# Shaping a minibinder against geranylgeranyl pyrophosphate synthase

The starting design is a 65-residue minibinder whose three helices lie against a largely helical surface of geranylgeranyl pyrophosphate synthase from Fusarium oxysporum.

Target sequence, possibly one domain of the enzyme: MDRVIKAVVFYQIRDDYLNFSAYASQKGFAEDMDEGKFSFPIVCGIEKHPELWGQILVVFRQRPASATAEAQPLSRKVKDHMIKCIASSGGFDHTLKRLKSMEHEIELGMVKIEEKSGQANSLLRLCLTALSMEGEEKICFLN

Starting binder: DFLKKAKQRLINPFKKIIGKKTGDPEKTEKYVKQAIQDLEYIEDDEETIKDFRLYYKYNETYPNQ

Structure prediction before any mutation:
């Protein structure tokens, strides 16, 4: 493994979490589930509760072809079930906790870069602030 | 690969944010490139490597795409 870029991993995990968060707040469609993507909250749930693996395969089998062929959106009932499974396994809670921790470490890394260069990086800080997960709340389910 | 795709997905969000500040497409492109390069100087840690390995375990092992 050559190199892991912390900020790139953070933003990928951020996108995964927000895909579910938007769906839970009725502002999105959770397309990652329709694509059969092993997003970070799902993999965290499986790691903590391996029995969840079978339930994920049931959901992903409702995609009889590749995500690019004849894929059809999963029903809301199936998506809600999957989200409940991820939530009960702690997958969302762990993911959000990791995101906030990673963001703090990114901020510390930014301070070190600015100290070495002797110059504030205001444009990068603007991006970090605009994409911050600091105020993000736990995903809330309507049951 | 995963990191390359994830890095490219930052371009559009950074472009929107920085572009709103500058109002100049040429300056925006230059500054977005610099901002993404600057992120590469933030050092990894053990927990981040662990997170990346979780992604790799499932997304490279089960690539039904």
């Amino acid at each position: 493994m050559d190199r892991v870029i912390k900020a790139v991993v953070f933003y990928q995990i951020r996108d995964d979490y927000l895909n579910f968060s938007a769906y839970a707040s009725q502002k999105g469609f959770a397309e990652d589930m329709d694509e059969g993507k092993f997003s970070f909250p799902i993999v965290c749930g499986i790691e903590k509760h391996p029995e969840l693996w079978g339930q994920i395969l049931v959901v992903f089998r409702q995609r009889p072809a590749s995500a690019t062929a004849e894929a059809q959106p999963l029903s809301r009932k199936v998506k809600d079930h999957m989200i409940k499974c991820i939530a009960s396994s702690g997958g969302f809670d762990h993911t959000l906790k990791r995101l906030k921790s990673m963001e703090h470490e990114i901020e510390l890394g930014m301070v070190k870069i600015e100290e070495k260069s002797g110059q504030a990086n205001s444009l990068l800080r603007l991006c970090l602030t605009a994409l911050s997960m600091e105020g993000e709340e736990k995903i809330c389910f309507l049951n | 690969d995963f990191l390359k795709k994830a890095k490219q997905r930052l371009i559009n969000p950074f472009k929107k944010i920085i572009g709103k500040k500058t109002g100049d497409p040429e300056k925006t492109e230059k500054y977005v490139k610099q901002a993404i390069q600057d992120l590469e100087y933030i050092e990894d840690d053990e927990e981040t490597i662990k997170d990346f390995r979780l992604y790799y375990k499932y997304n490279e092992t089960y690539p039904n795409q």

Binder helices 1 and 2 cover a hydrophobic patch that includes target Y11, L123, L124 and C127. The next loop hydrogen-bonds to the backbone of target V4 and K6, and helix 3 runs past target R98, F40 and F38.

Every structure here is modelled, and every verdict on binding is a prediction drawn from that model, not a measurement. Each round mutates the parent sequence, meaning the best binder so far.

## Round 1

Problem: What do L3F, R9K, Y31D and D44T do together? L3 grazes the target's N-terminal segment, R9 pairs with target D15, Y31 touches target L123, and D44 hydrogen-bonds to target V4 and K6.

Solution: The variant comes out ahead in the prediction and becomes the parent sequence. F3 packs against target V4, I5, V8 and V9, K9 hydrogen-bonds to target Q12, and D31 and T44 keep their predecessors' contacts. The ring plausibly fills a hydrophobic gap, though no single mutation can claim the gain.

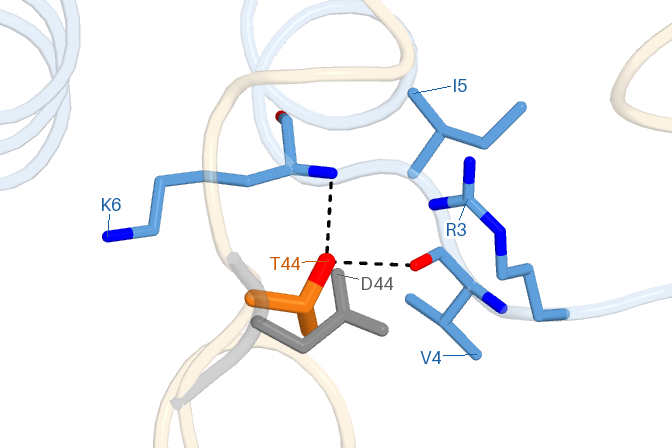
D44T beside target V4 and K6, with the old side chain gray, the new one orange and target residues blue. These views use one predicted model apiece and draw its polar contacts as dashes; a bond that most other predictions lack is treated as absent in the text.

## Round 2

Problem: Binder I18 rests on target L123 and C127, while Q65 brushes the target around P64. How do I18V and Q65M fare?

Solution: The modelled interaction gets weaker, so the parent sequence stays. V18 reaches only target L123, and M65 finds no lasting partner. Valine may be too short to span the patch.

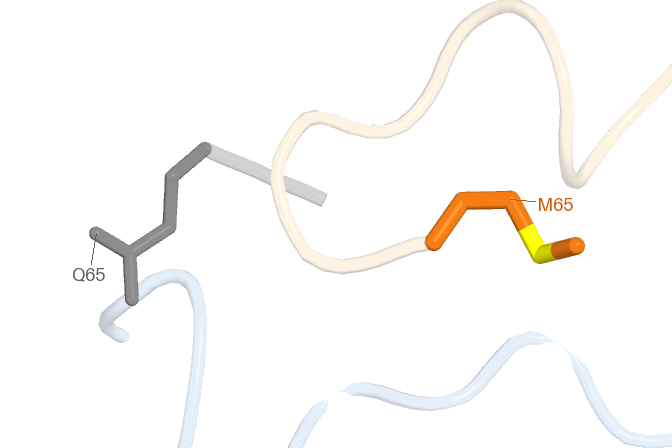
Q65M, with the old binder laid onto the new pose and no target residue near enough to draw.

## Round 3

Problem: Binder K9 hydrogen-bonds to target Q12, and I17 covers target L126, C127, A130 and L131. What follows from K9D and I17W?

Solution: The pair is predicted to diminish binding sharply and is dropped. D9 disengages, and W17 trades target L126 for Y11. Aspartate may be repelled by target D15, while tryptophan's bulk may displace helix 1.

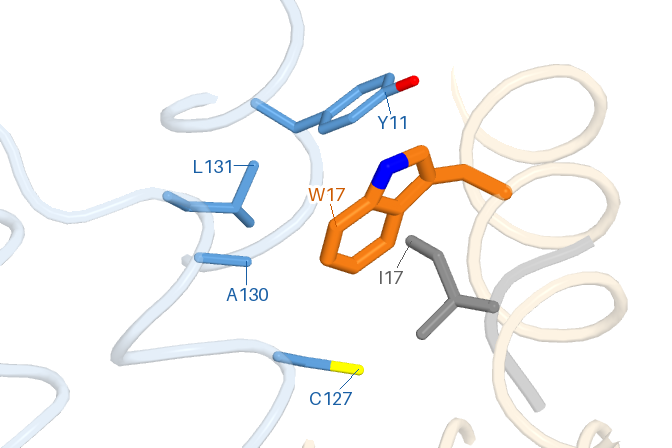
I17W near target Y11, C127, A130 and L131, with the old binder laid onto the new pose.

## Round 4

Problem: What about A6V, E47W, N59V and Y62M? Binder A6 skims target V8 and Q12, binder E47 touches target R98, N59 hydrogen-bonds to target F38, and Y62 meets target F38 and W53.

Solution: This set falls far behind in the prediction and is discarded. The binder sits differently, with V6 on target I5, V59 near target F40 and R98, M62 on target K6, and W47 unengaged. Losing several helix 3 contacts may undermine the original placement.

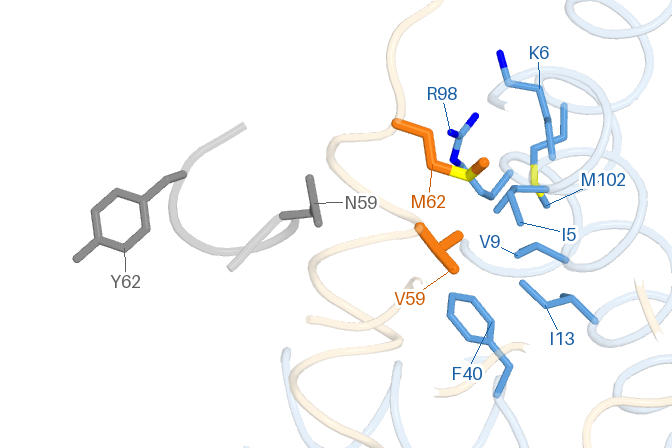
N59V and Y62M near target K6, F40 and R98, with the old binder laid onto the new pose.

## Round 5

Problem: Binder L10 leans on target Y11, and D45 forms a salt bridge with target K6. What happens with L10W and D45W?

Solution: The modelled interaction gets much weaker, and neither is kept. W10 adds target A7 and L128, while W45 lies against target K6 and E105. The salt bridge and binder T44's hydrogen bond to target K6 both vanish, which probably outweighs the added packing.

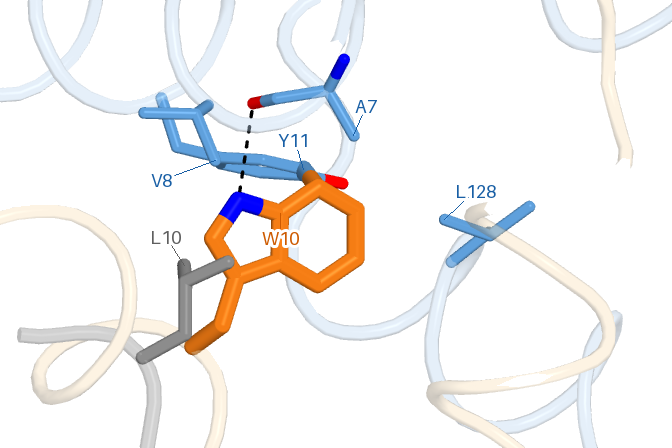
L10W among target A7, V8, Y11 and L128.

## Round 6

Problem: Where do K7L, Y41I, T44D and F52N lead? K7 touches target V8, Y41 target I113 and F52 target V4, while T44 hydrogen-bonds to target V4 and K6.

Solution: They come out behind in the prediction and are set aside. L7 and I41 largely disengage, D44 loses the bond to target K6, and N52 shifts to target V9. Several small losses likely add up.

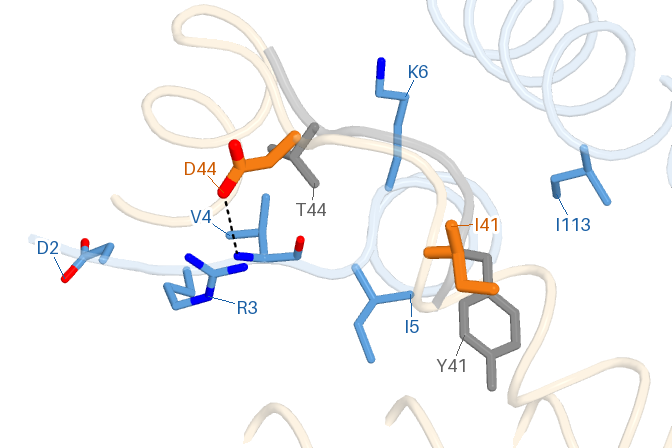
T44D and Y41I with target V4, K6 and I113.

## Round 7

Problem: Binder D31 touches target L123, E43 and T44 both hydrogen-bond to target K6, and binder E47 meets target R98. How do D31Y, E43D, T44D and E47K compare?

Solution: They are predicted to diminish binding greatly, so the parent sequence stands. Y31 keeps target L123, but D43 and D44 make neither bond to target K6, and K47 places a positive charge beside target R98. A loosened loop is one plausible cause.

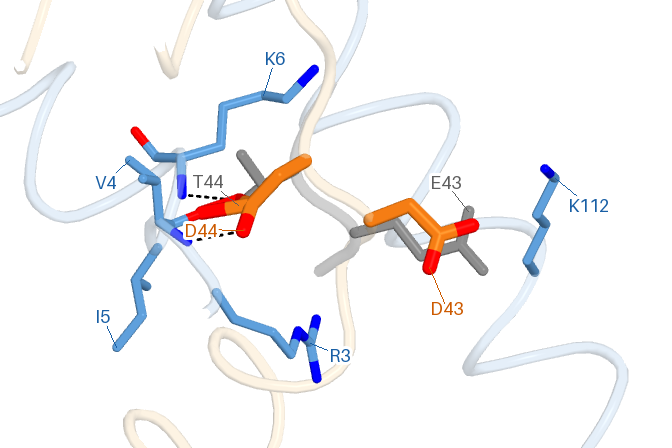
T44D and E43D beside target R3, V4 and K6.

## Round 8

Problem: Binder Y41 covers target I113, and the backbone of E43 hydrogen-bonds to target K6. What do Y41E and E43P bring?

Solution: The modelled interaction gets weaker, and both are dropped. E41 has no stable partner, and P43 only grazes target K6. Glutamate probably suits the isoleucine surface poorly, and proline may constrain the loop.

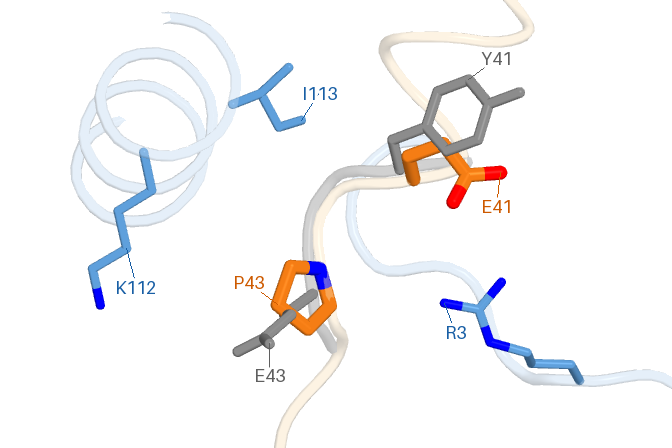
E43P and Y41E near target R3, K112 and I113.

## Round 9

Problem: Binder F2 rests on target Q12, and F3 on target V4, I5, V8 and V9. What is the effect of F2L and F3Y?

Solution: The variant comes out behind in the prediction and is not kept. L2 lets go, and Y3 retains only target I5 and V8. Reduced coverage at the tip of helix 1 is the likely cost.

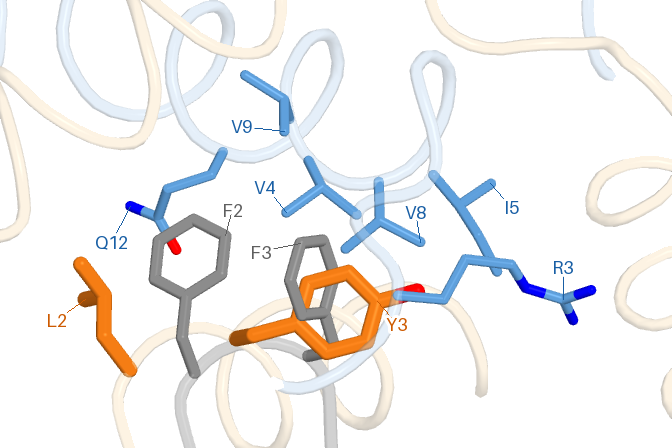
F3Y and F2L with target V4, I5, V8, V9 and Q12.

## Round 10

Problem: How do K9H, F14L, D31F and L39N play out? K9 hydrogen-bonds to target Q12, D31 touches target L123, and F14 and L39 together cover target A7, Y11, L124, C127 and L131.

Solution: The modelled interaction gets far weaker, leaving the parent sequence unchanged. H9 moves to target Y11 and F31 stays on target L123. L14 keeps only target C127, while N39 hydrogen-bonds to target A7. Both leave target L124, suggesting that one polar bond cannot replace this hydrophobic cover.

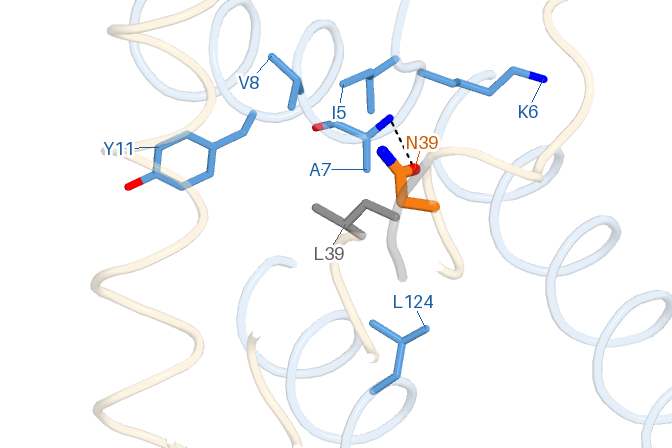
L39N among target I5, A7, Y11 and L124.

## Round 11

Problem: Binder A35 skims target L124, while T44 hydrogen-bonds to target V4 and K6, N59 to target F38, and N64 to target R63. What comes of A35Y, T44D, N59L and N64Q?

Solution: The set lands far behind in the prediction and is discarded. Y35 reaches target N121, L123 and L124, D44 pairs with target R3, and Q64 meets target K37, but L59 disengages. These gains apparently cannot offset the lost hydrogen bonds and thinner helix 1 packing.

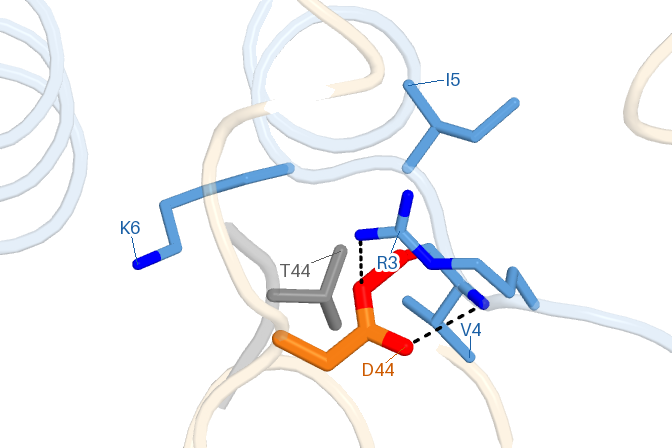
T44D beside target R3, V4, I5 and K6.

## Round 12

Problem: What should we expect from F3Y, E47R, N59Y and Y62W? F3 covers the patch around target V8, binder E47 touches target R98, N59 hydrogen-bonds to target F38, and Y62 meets target F38 and W53.

Solution: The prediction is about level, and the parent sequence stays. Y3 hydrogen-bonds to the backbone of target I5, and W62 contacts target F38, L57 and F60. Meanwhile, Y59 disengages and R47 sits beside the like-charged target R98. Gains and losses may cancel.

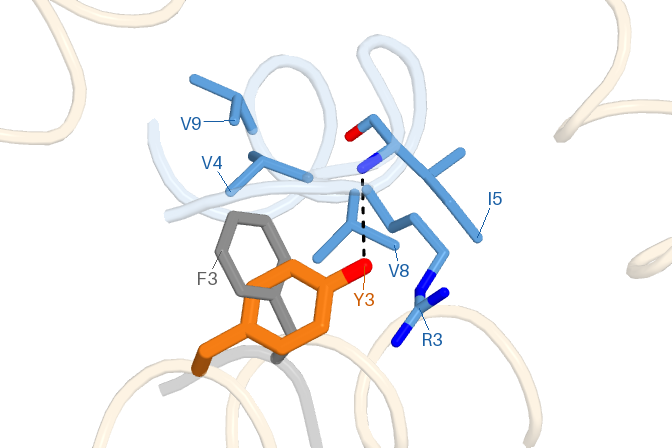
F3Y against target V4, I5, V8 and V9.

## Round 13

Problem: Binder K7 touches target V8, I17 the patch around target C127, and binder E47 target R98; Y55 lies among target Q12, I13, D16, S39 and F40. How do K7I, I17Y, E47D and Y55W fare?

Solution: They are predicted to diminish binding and are dropped. I7 keeps its contact, Y17 retains only target L126, and D47 scarcely reaches target R98. W55 preserves a hydrogen bond to target D16 but packs less widely. The larger side chains probably fit less snugly.

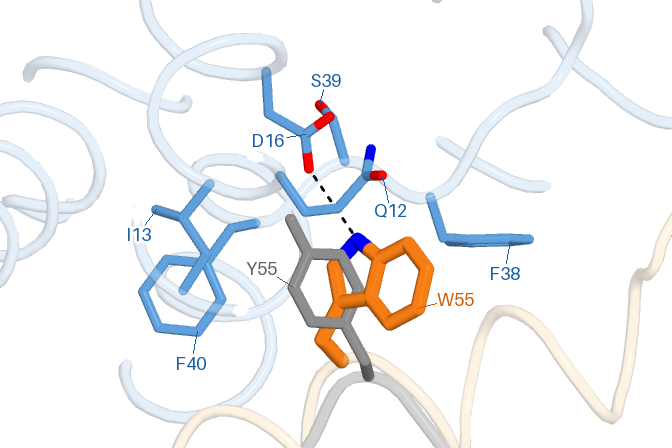
Y55W among target Q12, I13, D16 and F40.

## Round 14

Problem: What happens with E43W and Y58V? E43 makes a backbone hydrogen bond to target K6, while Y58 nestles among target F38, V43 and I46 and hydrogen-bonds to target E47.

Solution: The modelled interaction gets much weaker, so neither carries forward. W43 lies along target R3, V4 and I5, and V58 touches only target F38 and W53. Valine lacks tyrosine's reach and hydroxyl, which likely contributes.

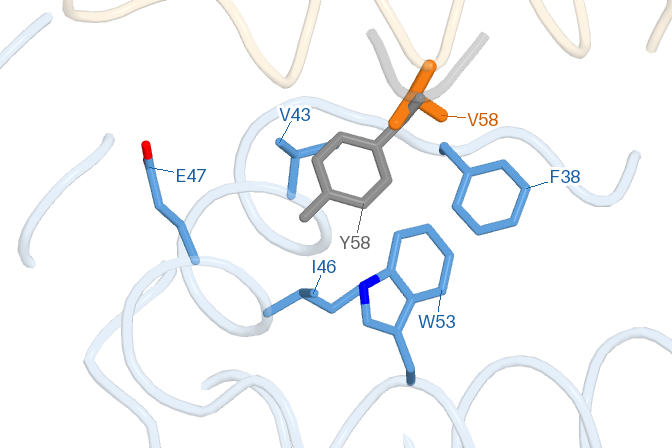
Y58V with target F38, V43, I46, E47 and W53.

## Round 15

Problem: Binder I17 covers the patch around target C127, while binder D31, E43 and E47 contact target L123, K6 and R98, respectively. What about I17P, D31N, E43L and E47Y?

Solution: The variant comes out far behind in the prediction and is discarded. It cannot be placed reliably, so contacts offer no explanation. Proline lacks a backbone amide hydrogen and may disrupt helix 1.

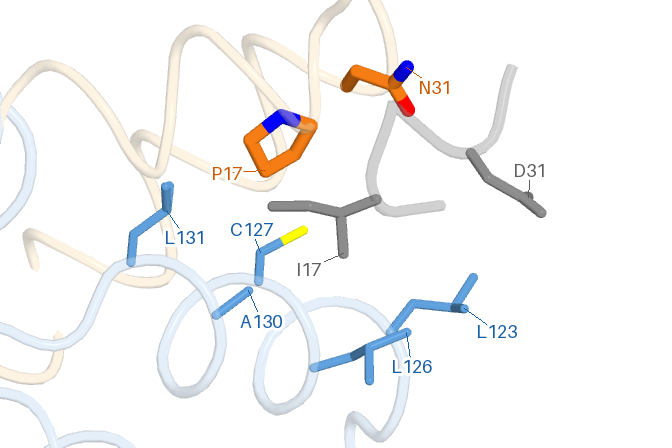
I17P and D31N near target L123, C127 and L131, with the variant laid onto the earlier design's pose.

## Round 16

Problem: Binder D51 touches target F40 and forms a salt bridge with target R98, while P63 has no regular partner. What do D51E and P63R do?

Solution: Together they are predicted to boost binding, and both enter the parent sequence. E51 keeps those contacts and adds packing against target R98. Binder R63 hydrogen-bonds to the backbone of target E35 and G36 and rests on target K37 and F38. Longer reach may help at either position, even though binder E43 loses its bond to target K6.

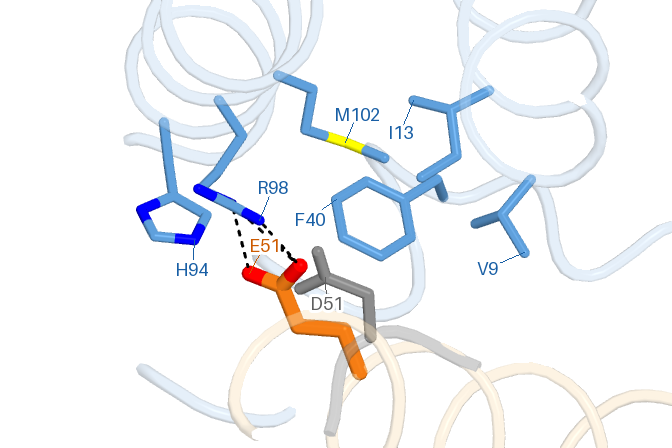
D51E near target F40, H94 and R98.

## Round 17

Problem: Binder I18 spans target L123 and C127, and D45 pairs with target K6. Where do I18A and D45G lead?

Solution: The modelled interaction gets far weaker, and the parent sequence holds. A18 loses target C127, and G45 makes no lasting contact. Trimming a hydrophobic contact and a salt bridge together probably explains the drop.

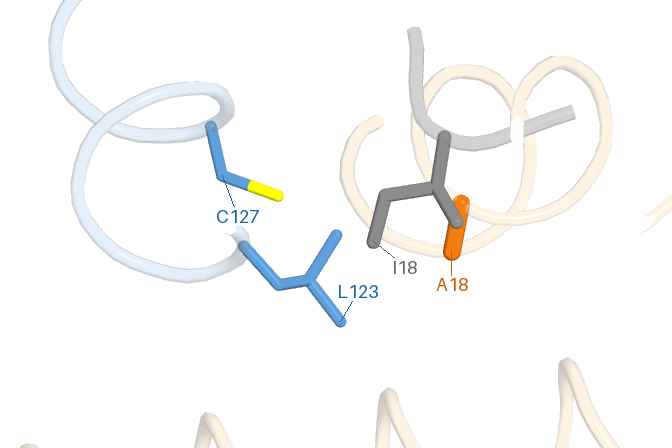
I18A beside target L123 and C127.

## Round 18

Problem: Binder K5 has no settled target contact, and Y41 lies on target I113. What follows from K5E and Y41E?

Solution: The pair comes out behind in the prediction and is not kept. E5 remains unengaged, and E41 merely brushes target I113. As in round 8, losing the ring is a likely cause, although Y41E is never tested alone.

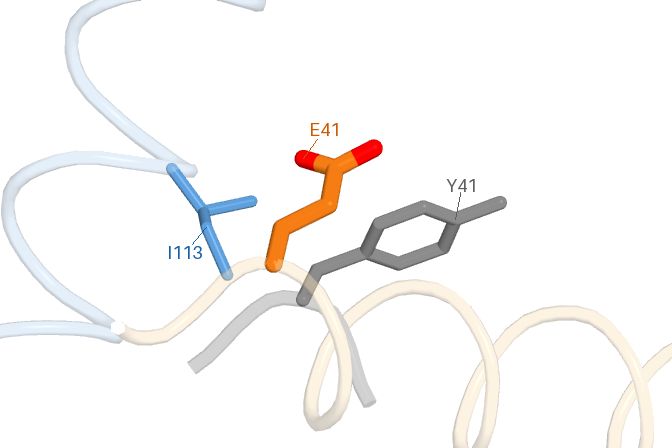
Y41E beside target I113.

## What the target wants

The best design overall comes from round 16. It carries L3F, R9K, Y31D, D44T, D51E and P63R, and comes out ahead of the start in the prediction, with a confidently modelled interface.

Final binder: DFFKKAKQKLINPFKKIIGKKTGDPEKTEKDVKQAIQDLEYIETDEETIKEFRLYYKYNETYRNQ

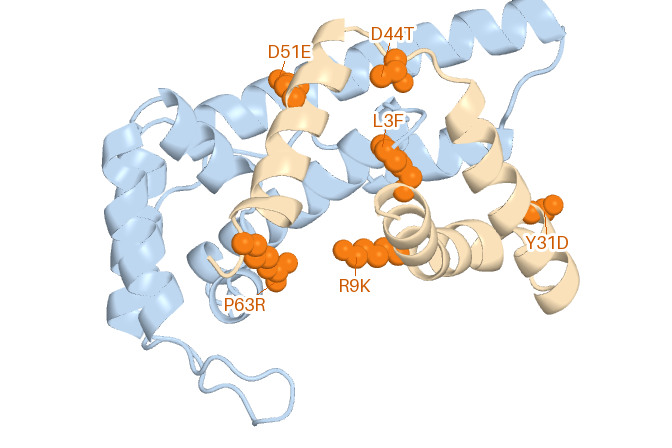
The final complex, with the target pale blue, the binder pale orange and side chains that differ from the start as orange spheres.

Because mutations arrive in groups, each position's preference is an inference. The predictions favor closely fitted hydrophobic side chains: binder F3 on the patch around target V8, and binder L10, F14, I17, I18 and L39 across target Y11 and the helix from L123 to L131. They also favor binder Y41 over target I113, and binder Y55 and Y58, which pack around target F40 and F38 while hydrogen-bonding to target D16 and E47.

At the polar sites, the predictions favor binder T44 on the backbone of target V4 and K6, acidic binder D45 and E51 facing target K6 and R98, and a long hydrogen-bond donor, binder R63, reaching the backbone of target E35 and G36.

They disfavor combinations that shrink binder positions 14, 18 or 58, put large rings at 10 or 17, or introduce proline at 17. The same goes for those that place asparagine at 39 or glutamate at 41, or give up the salt bridge to target K6.